Designing a minibinder against the ADP-ribose pyrophosphatase YjhB

The target was YjhB from Micromonosporaceae, an ADP-ribose pyrophosphatase of the NUDIX family, or possibly one domain of that protein.

Target sequence: MIRHFTSSAIVFNDEGHVLLVHHNKIDQWLYPGGHVDPNEDPAEAALREVHEETGIIADILGPQPFRHPAVRSIPSPFAIIEMDIEDRKVGPHRHIDFVYVCQAAGGDLAAQVEEVGGARWVPVENMAALRTPAELPALVSEAARLIPQPA

Starting binder, 85 residues: MEKASEEDRAIVDRLYRRFKELHRRNPSPETAALYRVAKRARRKGYYSQKVGEAFAQLAKLVDDEEQKRDLRYLAKRFDERGDLG

Modelled complex:
């Protein structure tokens, strides 16, 4: 079974809403993500995919990374998960997905992108009403614990 | 992942150059989206269903008939030959 490495980002805004992208072919809402490119680390890939798919600039949240002058540390993913992918061109294969939790730090979704169903900020409580991968609402709920609560 | 044909990459490259210039001259959410998607497609260089969906969305945003036709053509090519990734 072929395995591909992907990175994804669960991005929250100041209101605690989560950034989702609609994929028309499968009629599901997913958090932004995609393949890790050659010479790219998984954190770079996650942030790049967020910007490419939505225009949003995000910062990764998580524990302070290991620090030592001899190395450059890469942010640890929030989760590493494997899922089966059905693809008519490639056939059955798997993605090993590095999932990062992020805070929006810049950019705005274009009104035209939202209007044509590309990307949206979705309140966490509204996730159950959307067609998503089965694990996504639970993973978002876990991720939300990293987000500072409003006063 | 299937590398996009030289012909299809040439169309992508032409759209990229035009949308980059359009956005530079007329910055807006619409021109940013056009530029962003074309830049993504040019960088990846392979067929992708996600990029195909983005091209279909962009075709709704452009008024130029040639660009609309190119975007719709690319949307079909990338959907038919691309993977989900």
């Amino acid at each position: 079974m072929i395995r591909h490495f992907t990175s994804s980002a669960i991005v929250f805004n100041d209101e605690g809403h989560v950034l989702l992208v609609h994929h028309n072919k499968i009629d599901q809402w997913l958090y932004p993500g995609g393949h890790v490119d050659p010479n790219e680390d998984p954190a770079e890939a996650a942030l790049r995919e967020v910007h490419e798919e939505t225009g949003i600039i995000a910062d990764i949240l998580g524990p302070q990374p290991f620090r030592h002058p001899a190395v450059r540390s890469i942010p640890s993913p929030f989760a590493i998960i494997e899922m089966d992918i059905e693809d008519r061109k490639v056939g059955p294969h798997r993605h090993i997905d590095f999932v990062y939790v992020c805070q929006a730090a810049g950019g705005d979704l274009a009104a035209q992108v939202e209007e044509v169903g590309g990307a949206r900020w979705v309140p966490v409580e509204n996730m159950a009403a959307l067609r998503t991968p089965a694990e996504l609402p639970a993973l978002v709920s876990e991720a939300a614990r990293l987000i500072p609560q409003p006063a | 992942m299937e590398k996009a044909s030289e012909e299809d990459r040439a169309i992508v490259d032409r759209l990229y150059r035009r949308f980059k210039e359009l956005h530079r001259r007329n910055p807006s959410p619409e021109t940013a989206a056009l530029y962003r998607v074309a830049k993504r497609a040019r960088r990846k260089g392979y067929y992708s269903q996600k990029v195909g969906e983005a091209f279909a969305q962009l075709a709704k945003l452009v008024d130029d008939e040639e660009q609309k036709r190119d975007l719709r053509y690319l949307a079909k090519r990338f959907d038919e030959r691309g993977d989900l990734g």

The site included a glutamate-rich helix (Arg48 to Thr54), a strand and loop (His22 to Ile26), a loop around Asp87 and Lys89, and the stretch from Ala111 to Gly117. All structures and binding effects described here were computed, and none was measured. Below, substitutions and residues spelled out in full belong to the binder, while three-letter names belong to the target.

1. The first design changed glutamate 53 to arginine and arginine 81 to tyrosine. Glutamate 53, in helix 3, had hydrogen-bonded to the backbone of Asn24 and Lys25, while arginine 81, in helix 4, had grazed Lys89. The design came out behind the start in the prediction and was dropped. It had no reliable pose, so neither substitution could be singled out.

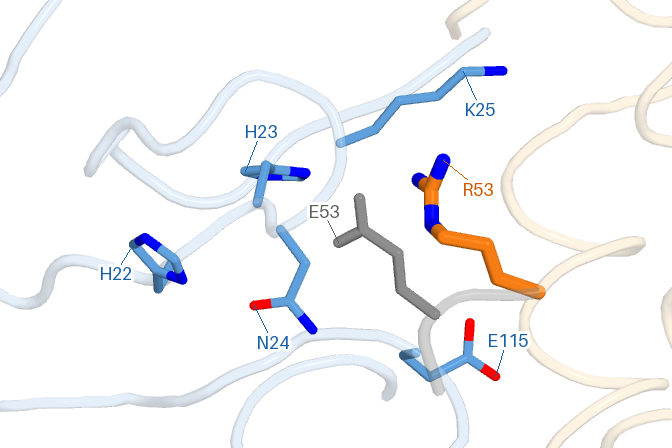
Glutamate 53 to arginine near His22 to Lys25, with the old side chain gray, the new one orange and target residues blue. Only one of the repeated predictions is pictured each time, with dashes for its possible hydrogen bonds; a bond that most other predictions lack is treated as absent in the text.

2. Glutamate 53 to glutamine altered the same backbone-binding position alone. This ranked far higher and became the best design so far. Glutamine hydrogen-bonded to the backbone of His22 and Asn24 and lay against His23 and Asn24. Its neutral amide can donate as well as accept hydrogen bonds, which probably suited this exposed backbone.

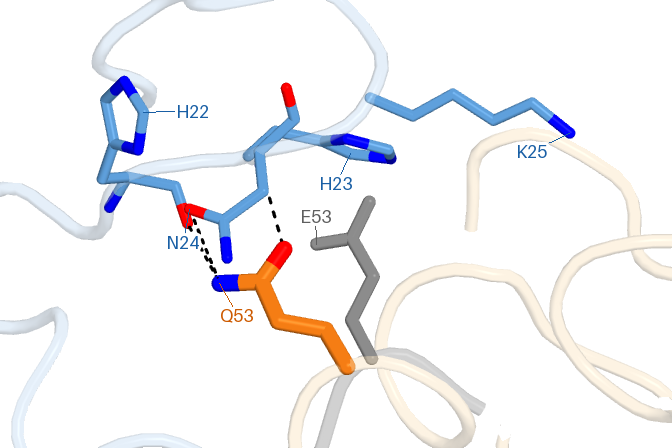
Glutamate 53 to glutamine beside His22, His23, Asn24 and Lys25.

3. Next came arginine 40 to tyrosine, glutamine 49 to tryptophan and leucine 84 to glutamine. The old residues had, respectively, formed a salt bridge with Glu53, touched Lys25 and made a backbone hydrogen bond to His23. By the model, this design was far less likely to bind. Tyrosine lost the salt bridge, tryptophan met His23 and Leu30, and position 84 bonded to Asp87 instead. Any of these shifts might have contributed.

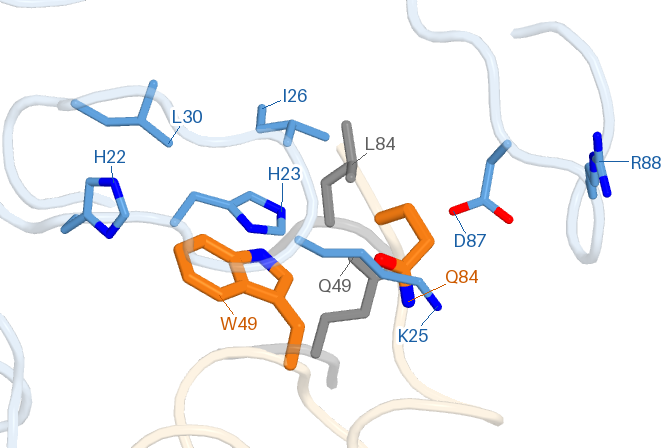
Leucine 84 to glutamine and glutamine 49 to tryptophan, with His23, Lys25, Leu30 and Asp87.

4. Arginine 36 to asparagine replaced a helix 2 residue that had hydrogen-bonded to the Glu52 backbone and rested on Glu52 and Gly55. The design ranked far lower. Asparagine only brushed Gln112, apparently too short to reach the end of the acidic helix.

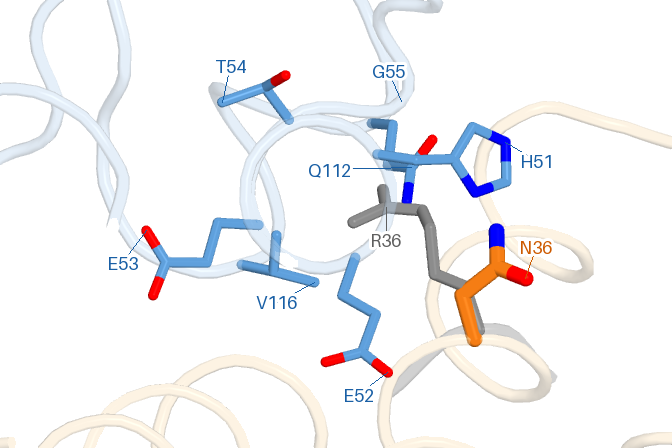
Arginine 36 to asparagine near Glu52, Gly55 and Gln112.

5. This design combined proline 29 to methionine, lysine 60 to arginine and arginine 81 to tyrosine, at positions that had lain by Ala111, Glu115 and Lys89, respectively. It came out behind in the prediction. Methionine kept the Ala111 contact and tyrosine leaned on Lys89, but arginine 60 found no lasting partner. The contacts did not settle the cause.

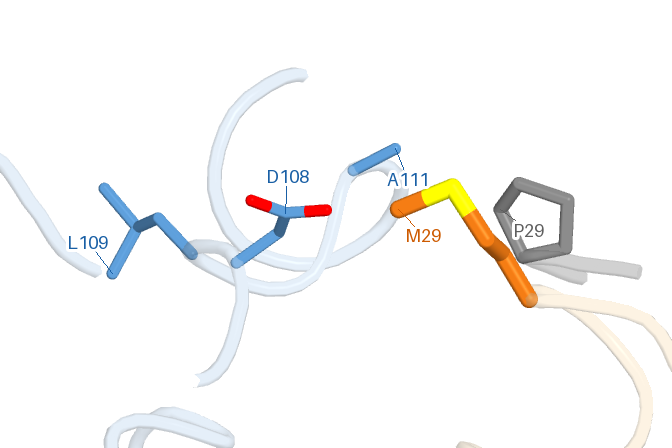
Proline 29 to methionine near Asp108, Leu109 and Ala111.

6. Arginine 40 to alanine was paired with alanine 54 to glycine. The arginine had touched Glu52 and formed a salt bridge with Glu53, whereas alanine 54 had no stable target contact. The pair ranked higher and was carried forward. Alanine 40 still touched Glu52, glycine made no steady contact, arginine 36 gained His51 and Thr54, and lysine 44 paired with Glu52. A small residue at 40 may have let the helices settle together, though its effect was not isolated.

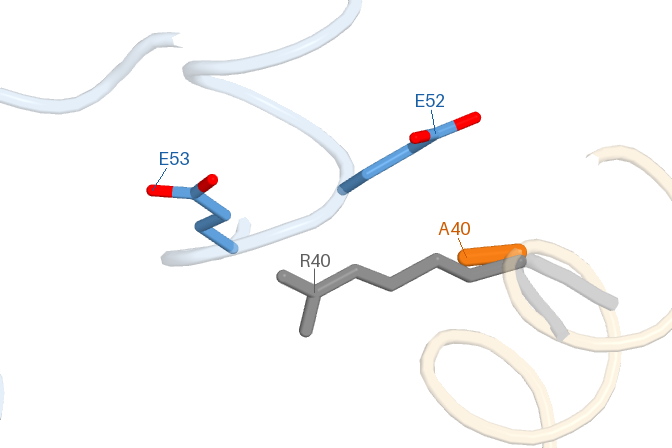
Arginine 40 to alanine opposite Glu52 and Glu53.

7. The substitutions were glutamate 30 to serine, glutamine 49 to asparagine and arginine 81 to alanine. Glutamate 30 had touched Gln112, glutamine 49 had touched His23 and Lys25, and arginine 81 had sat near the like-charged Lys89. More likely to bind by the model, this became the best design so far. Serine had no steady partner, asparagine retained Lys25, and leucine 84 gained Lys25 and Ile26. Less repulsion from Lys89 was one possible contribution.

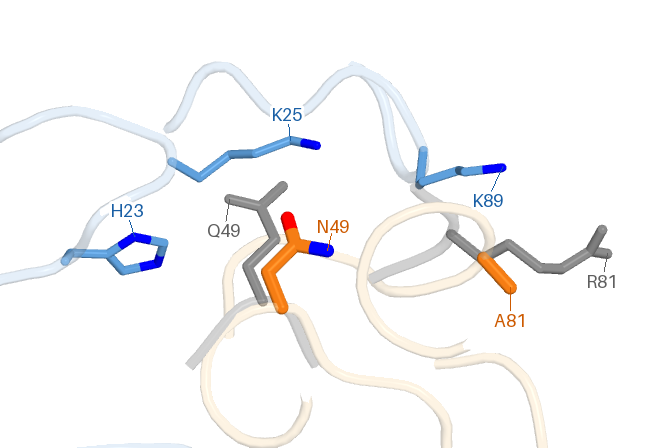
Glutamine 49 to asparagine and arginine 81 to alanine, with His23, Lys25 and Lys89.

8. Arginine 36 to isoleucine accompanied leucine 84 to asparagine. The arginine had lain along His51, Glu52, Thr54 and Gly55, hydrogen-bonding to the Glu52 backbone and Gln112. The leucine, in the terminal loop, had packed against Lys25, Ile26 and Asp87, with backbone bonds to His23 and Asp87. The prediction put this design far behind. No dependable pose emerged, plausibly because both well-connected positions changed in character.

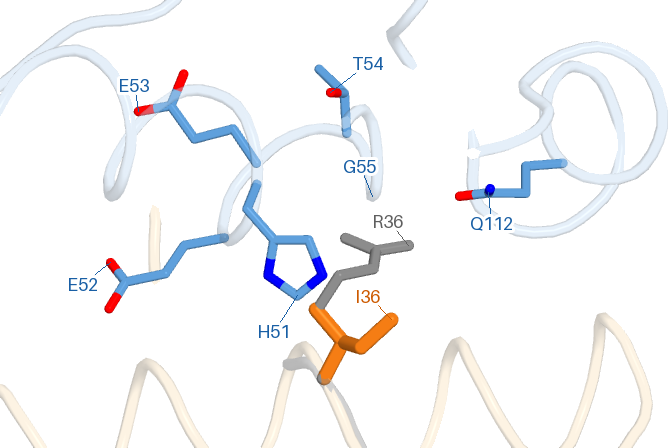
Arginine 36 to isoleucine, laid onto the earlier design's pose near His51 to Gly55 and Gln112.

9. Serine 30 to aspartate changed a residue without steady contacts, and arginine 36 to lysine changed the one spanning His51 to Gly55. The design ranked far lower. The binder shifted, aspartate hydrogen-bonded to Gln112, and lysine retained only packing against Glu52. Positive charge alone seemed unable to replace arginine's broad, hydrogen-bonding guanidinium group, although the aspartate may also have mattered.

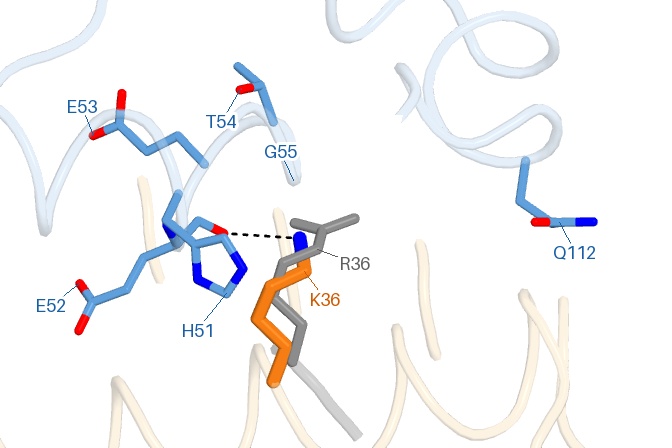
Arginine 36 to lysine near Glu52, Gly55 and Gln112.

10. Glutamate 80 to glutamine altered a helix 4 residue that had made a backbone hydrogen bond with Lys89. This design was far less likely to bind, by the model. Glutamine hardly reached Lys89, and leucine 84 lost its backbone bonds to His23 and Asp87. The negative charge may have helped position the binder's tail beside Lys89.

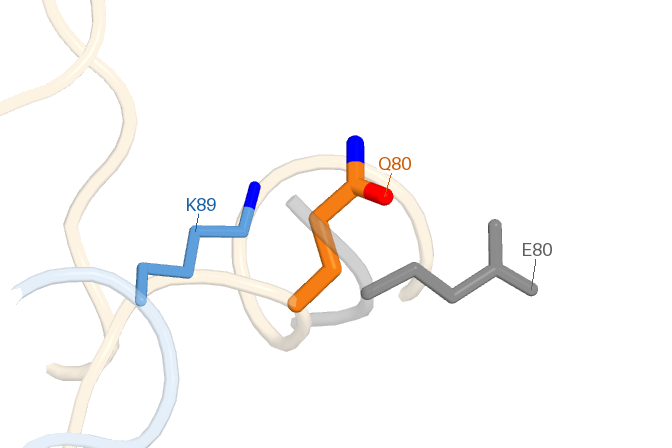
Glutamate 80 to glutamine beside Lys89.

11. Alanine 40 to valine and leucine 84 to phenylalanine enlarged residues that had faced Glu52 and the Lys25 and Ile26 loop, respectively. The design fell far behind in the prediction. Valine still touched Glu52 and phenylalanine reached His95, but arginine 36 lost its packing on His51, Glu52 and Thr54. Added bulk may have unseated helix 2.

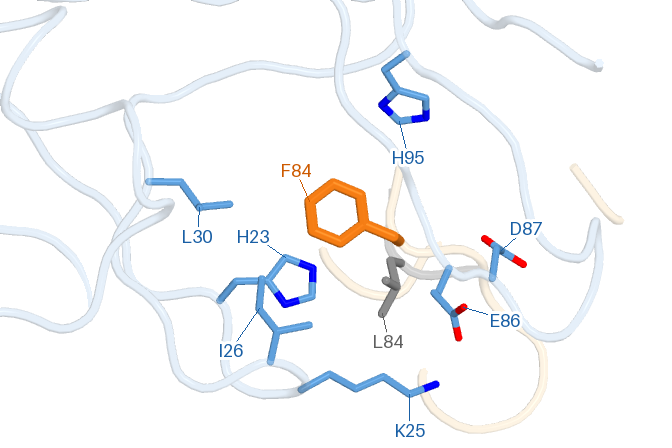
Leucine 84 to phenylalanine among His23, Ile26, Asp87 and His95.

12. This design carried alanine 40 to tryptophan, arginine 43 to aspartate and aspartate 83 to valine. Alanine had touched Glu52, arginine had formed salt bridges with Asp37 and Glu52, and aspartate had touched Val90 near Asp87. It ranked far lower. Tryptophan hydrogen-bonded to Glu52 and valine met Asp87 and Lys89, but aspartate 43 had no steady partner and arginine 36 lost packing. Crowding and charge reversal beside an acidic surface were both plausible causes.

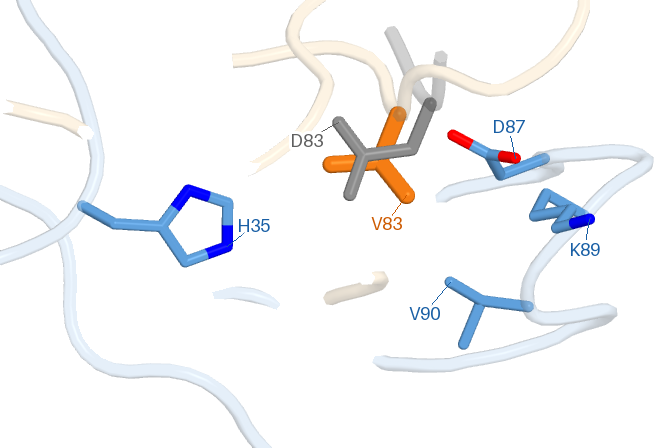
Aspartate 83 to valine near Asp87, Lys89 and Val90.

13. Alanine 40 to tyrosine came with lysine 60 to histidine and leucine 61 to asparagine. The old residues had touched Glu52, Glu115 (faintly) and Val116, respectively. The model rated binding far less likely. Tyrosine stayed on Glu52 and histidine met Val116, while asparagine made only glancing contacts. Bulk at 40 or the loss of leucine's hydrophobic packing could have been responsible.

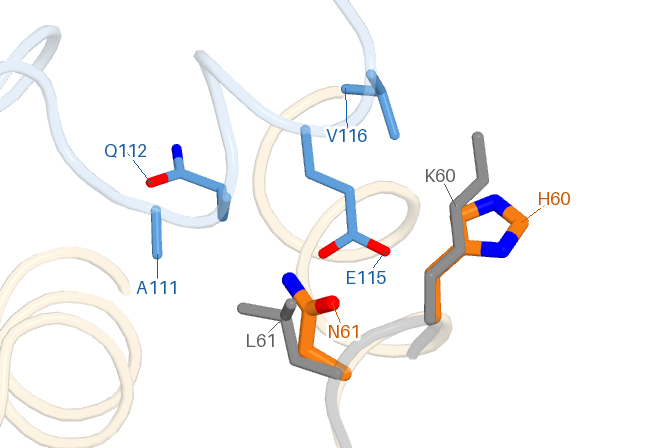
Leucine 61 to asparagine and lysine 60 to histidine near Gln112, Glu115 and Val116.

14. Glutamine 57 to asparagine shortened a helix 3 residue resting on Val116 and Gly117, and alanine 81 to isoleucine enlarged one skimming Lys89. The design came out far behind in the prediction. Without a trustworthy pose, its contacts offered no explanation.

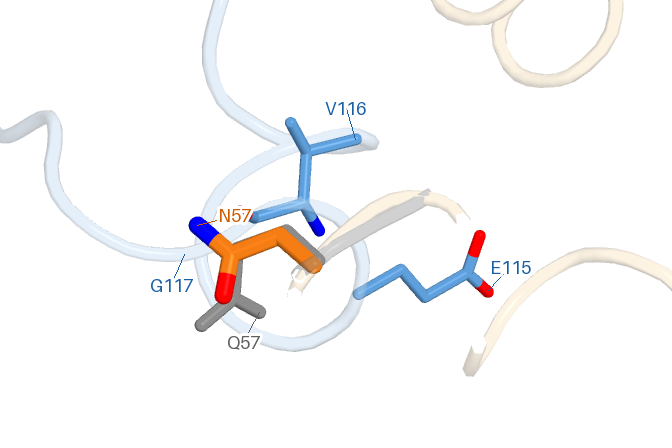
Glutamine 57 to asparagine, laid onto the earlier design's pose near Val116 and Gly117.

15. Arginine 43 to lysine, leucine 61 to histidine and alanine 81 to aspartate were tried together. Arginine had bridged Asp37 and Glu52, leucine had covered Val116, and alanine had grazed Lys89. The combination ranked far lower. Its placement was uncertain, so the loss could not be assigned to any one substitution.

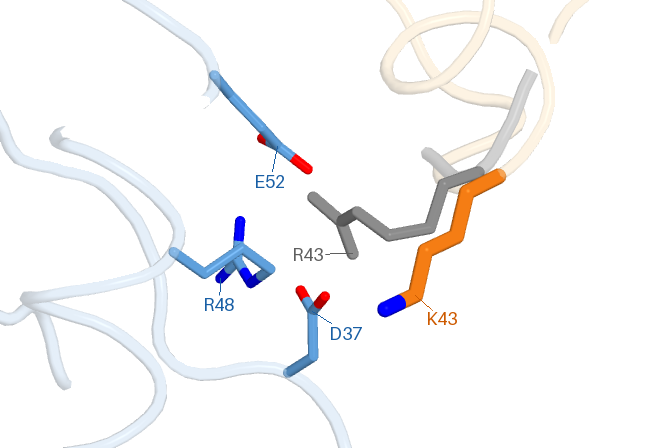
Arginine 43 to lysine, laid onto the earlier design's pose near Asp37, Arg48 and Glu52.

16. Arginine 43 to tyrosine and glutamine 57 to arginine changed the partner of Asp37 and Glu52 and the partner of Val116 and Gly117. By the model, the design was far less likely to bind. Arginine 57 preserved the old packing, while tyrosine hydrogen-bonded to Asp37 but could form no salt bridges. Their loss was the more evident suspect.

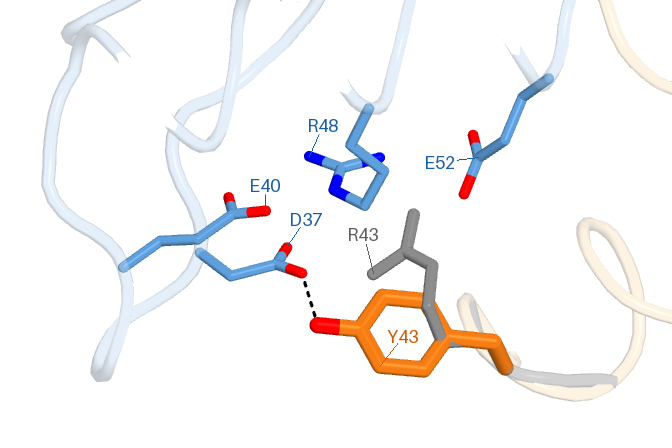
Arginine 43 to tyrosine among Asp37, Arg48 and Glu52.

17. Aspartate 79 to serine was combined with leucine 84 to phenylalanine. Aspartate had formed a salt bridge with Lys25, which leucine had also touched, along with Ile26 and Asp87. The design ranked far lower. Serine made only a backbone bond to Lys25, and phenylalanine packed against His23, Ile26, Ile85 and His95 but left Lys25. A weaker hold on that lysine may have outweighed the new packing.

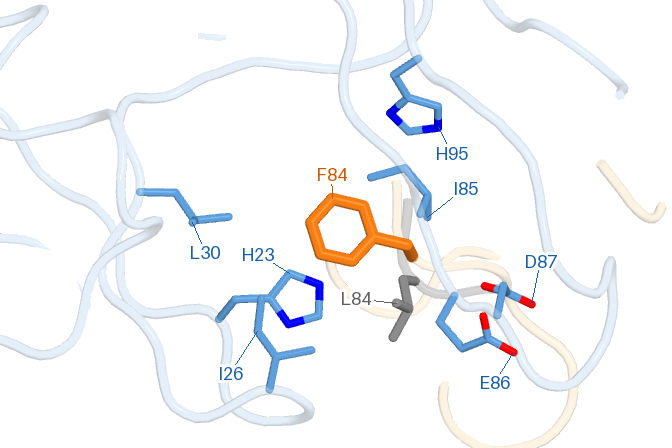
Leucine 84 to phenylalanine near His23, Ile26, Ile85 and His95.

Design 7 was the best overall, ranking far above the start with a confidently predicted interface. It carried glutamate 30 to serine, arginine 40 to alanine, glutamine 49 to asparagine, glutamate 53 to glutamine, alanine 54 to glycine and arginine 81 to alanine.

Final sequence: MEKASEEDRAIVDRLYRRFKELHRRNPSPSTAALYRVAKAARRKGYYSNKVGQGFAQLAKLVDDEEQKRDLRYLAKRFDEAGDLG

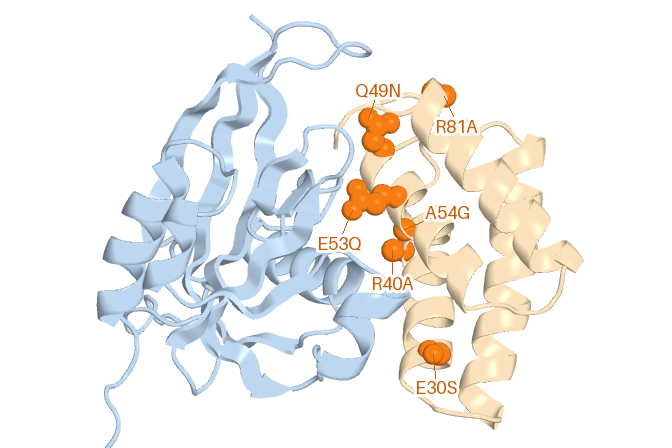
The final complex, with the target pale blue, the binder pale orange and side chains that differ from the start as orange spheres.

The predictions favored a neutral amide at binder position 53 for the His22 and Asn24 backbone, arginine at 36 for the end of the acidic helix, and glutamate at 80 beside Lys89. Single substitutions supported each of these. Evidence from combined substitutions was less direct, but favored a small residue at 40, arginine at 43 for Asp37 and Glu52, glutamine at 57 and leucine at 61 against Val116, and aspartate at 79 and leucine at 84 around Lys25. Lysines 44 and 50, never varied, added salt bridges to Glu49 and Glu53. By the model, the changes to avoid were replacing arginine 36 or 43, neutralizing glutamate 80, enlarging alanine 40, and making position 84 polar or aromatic.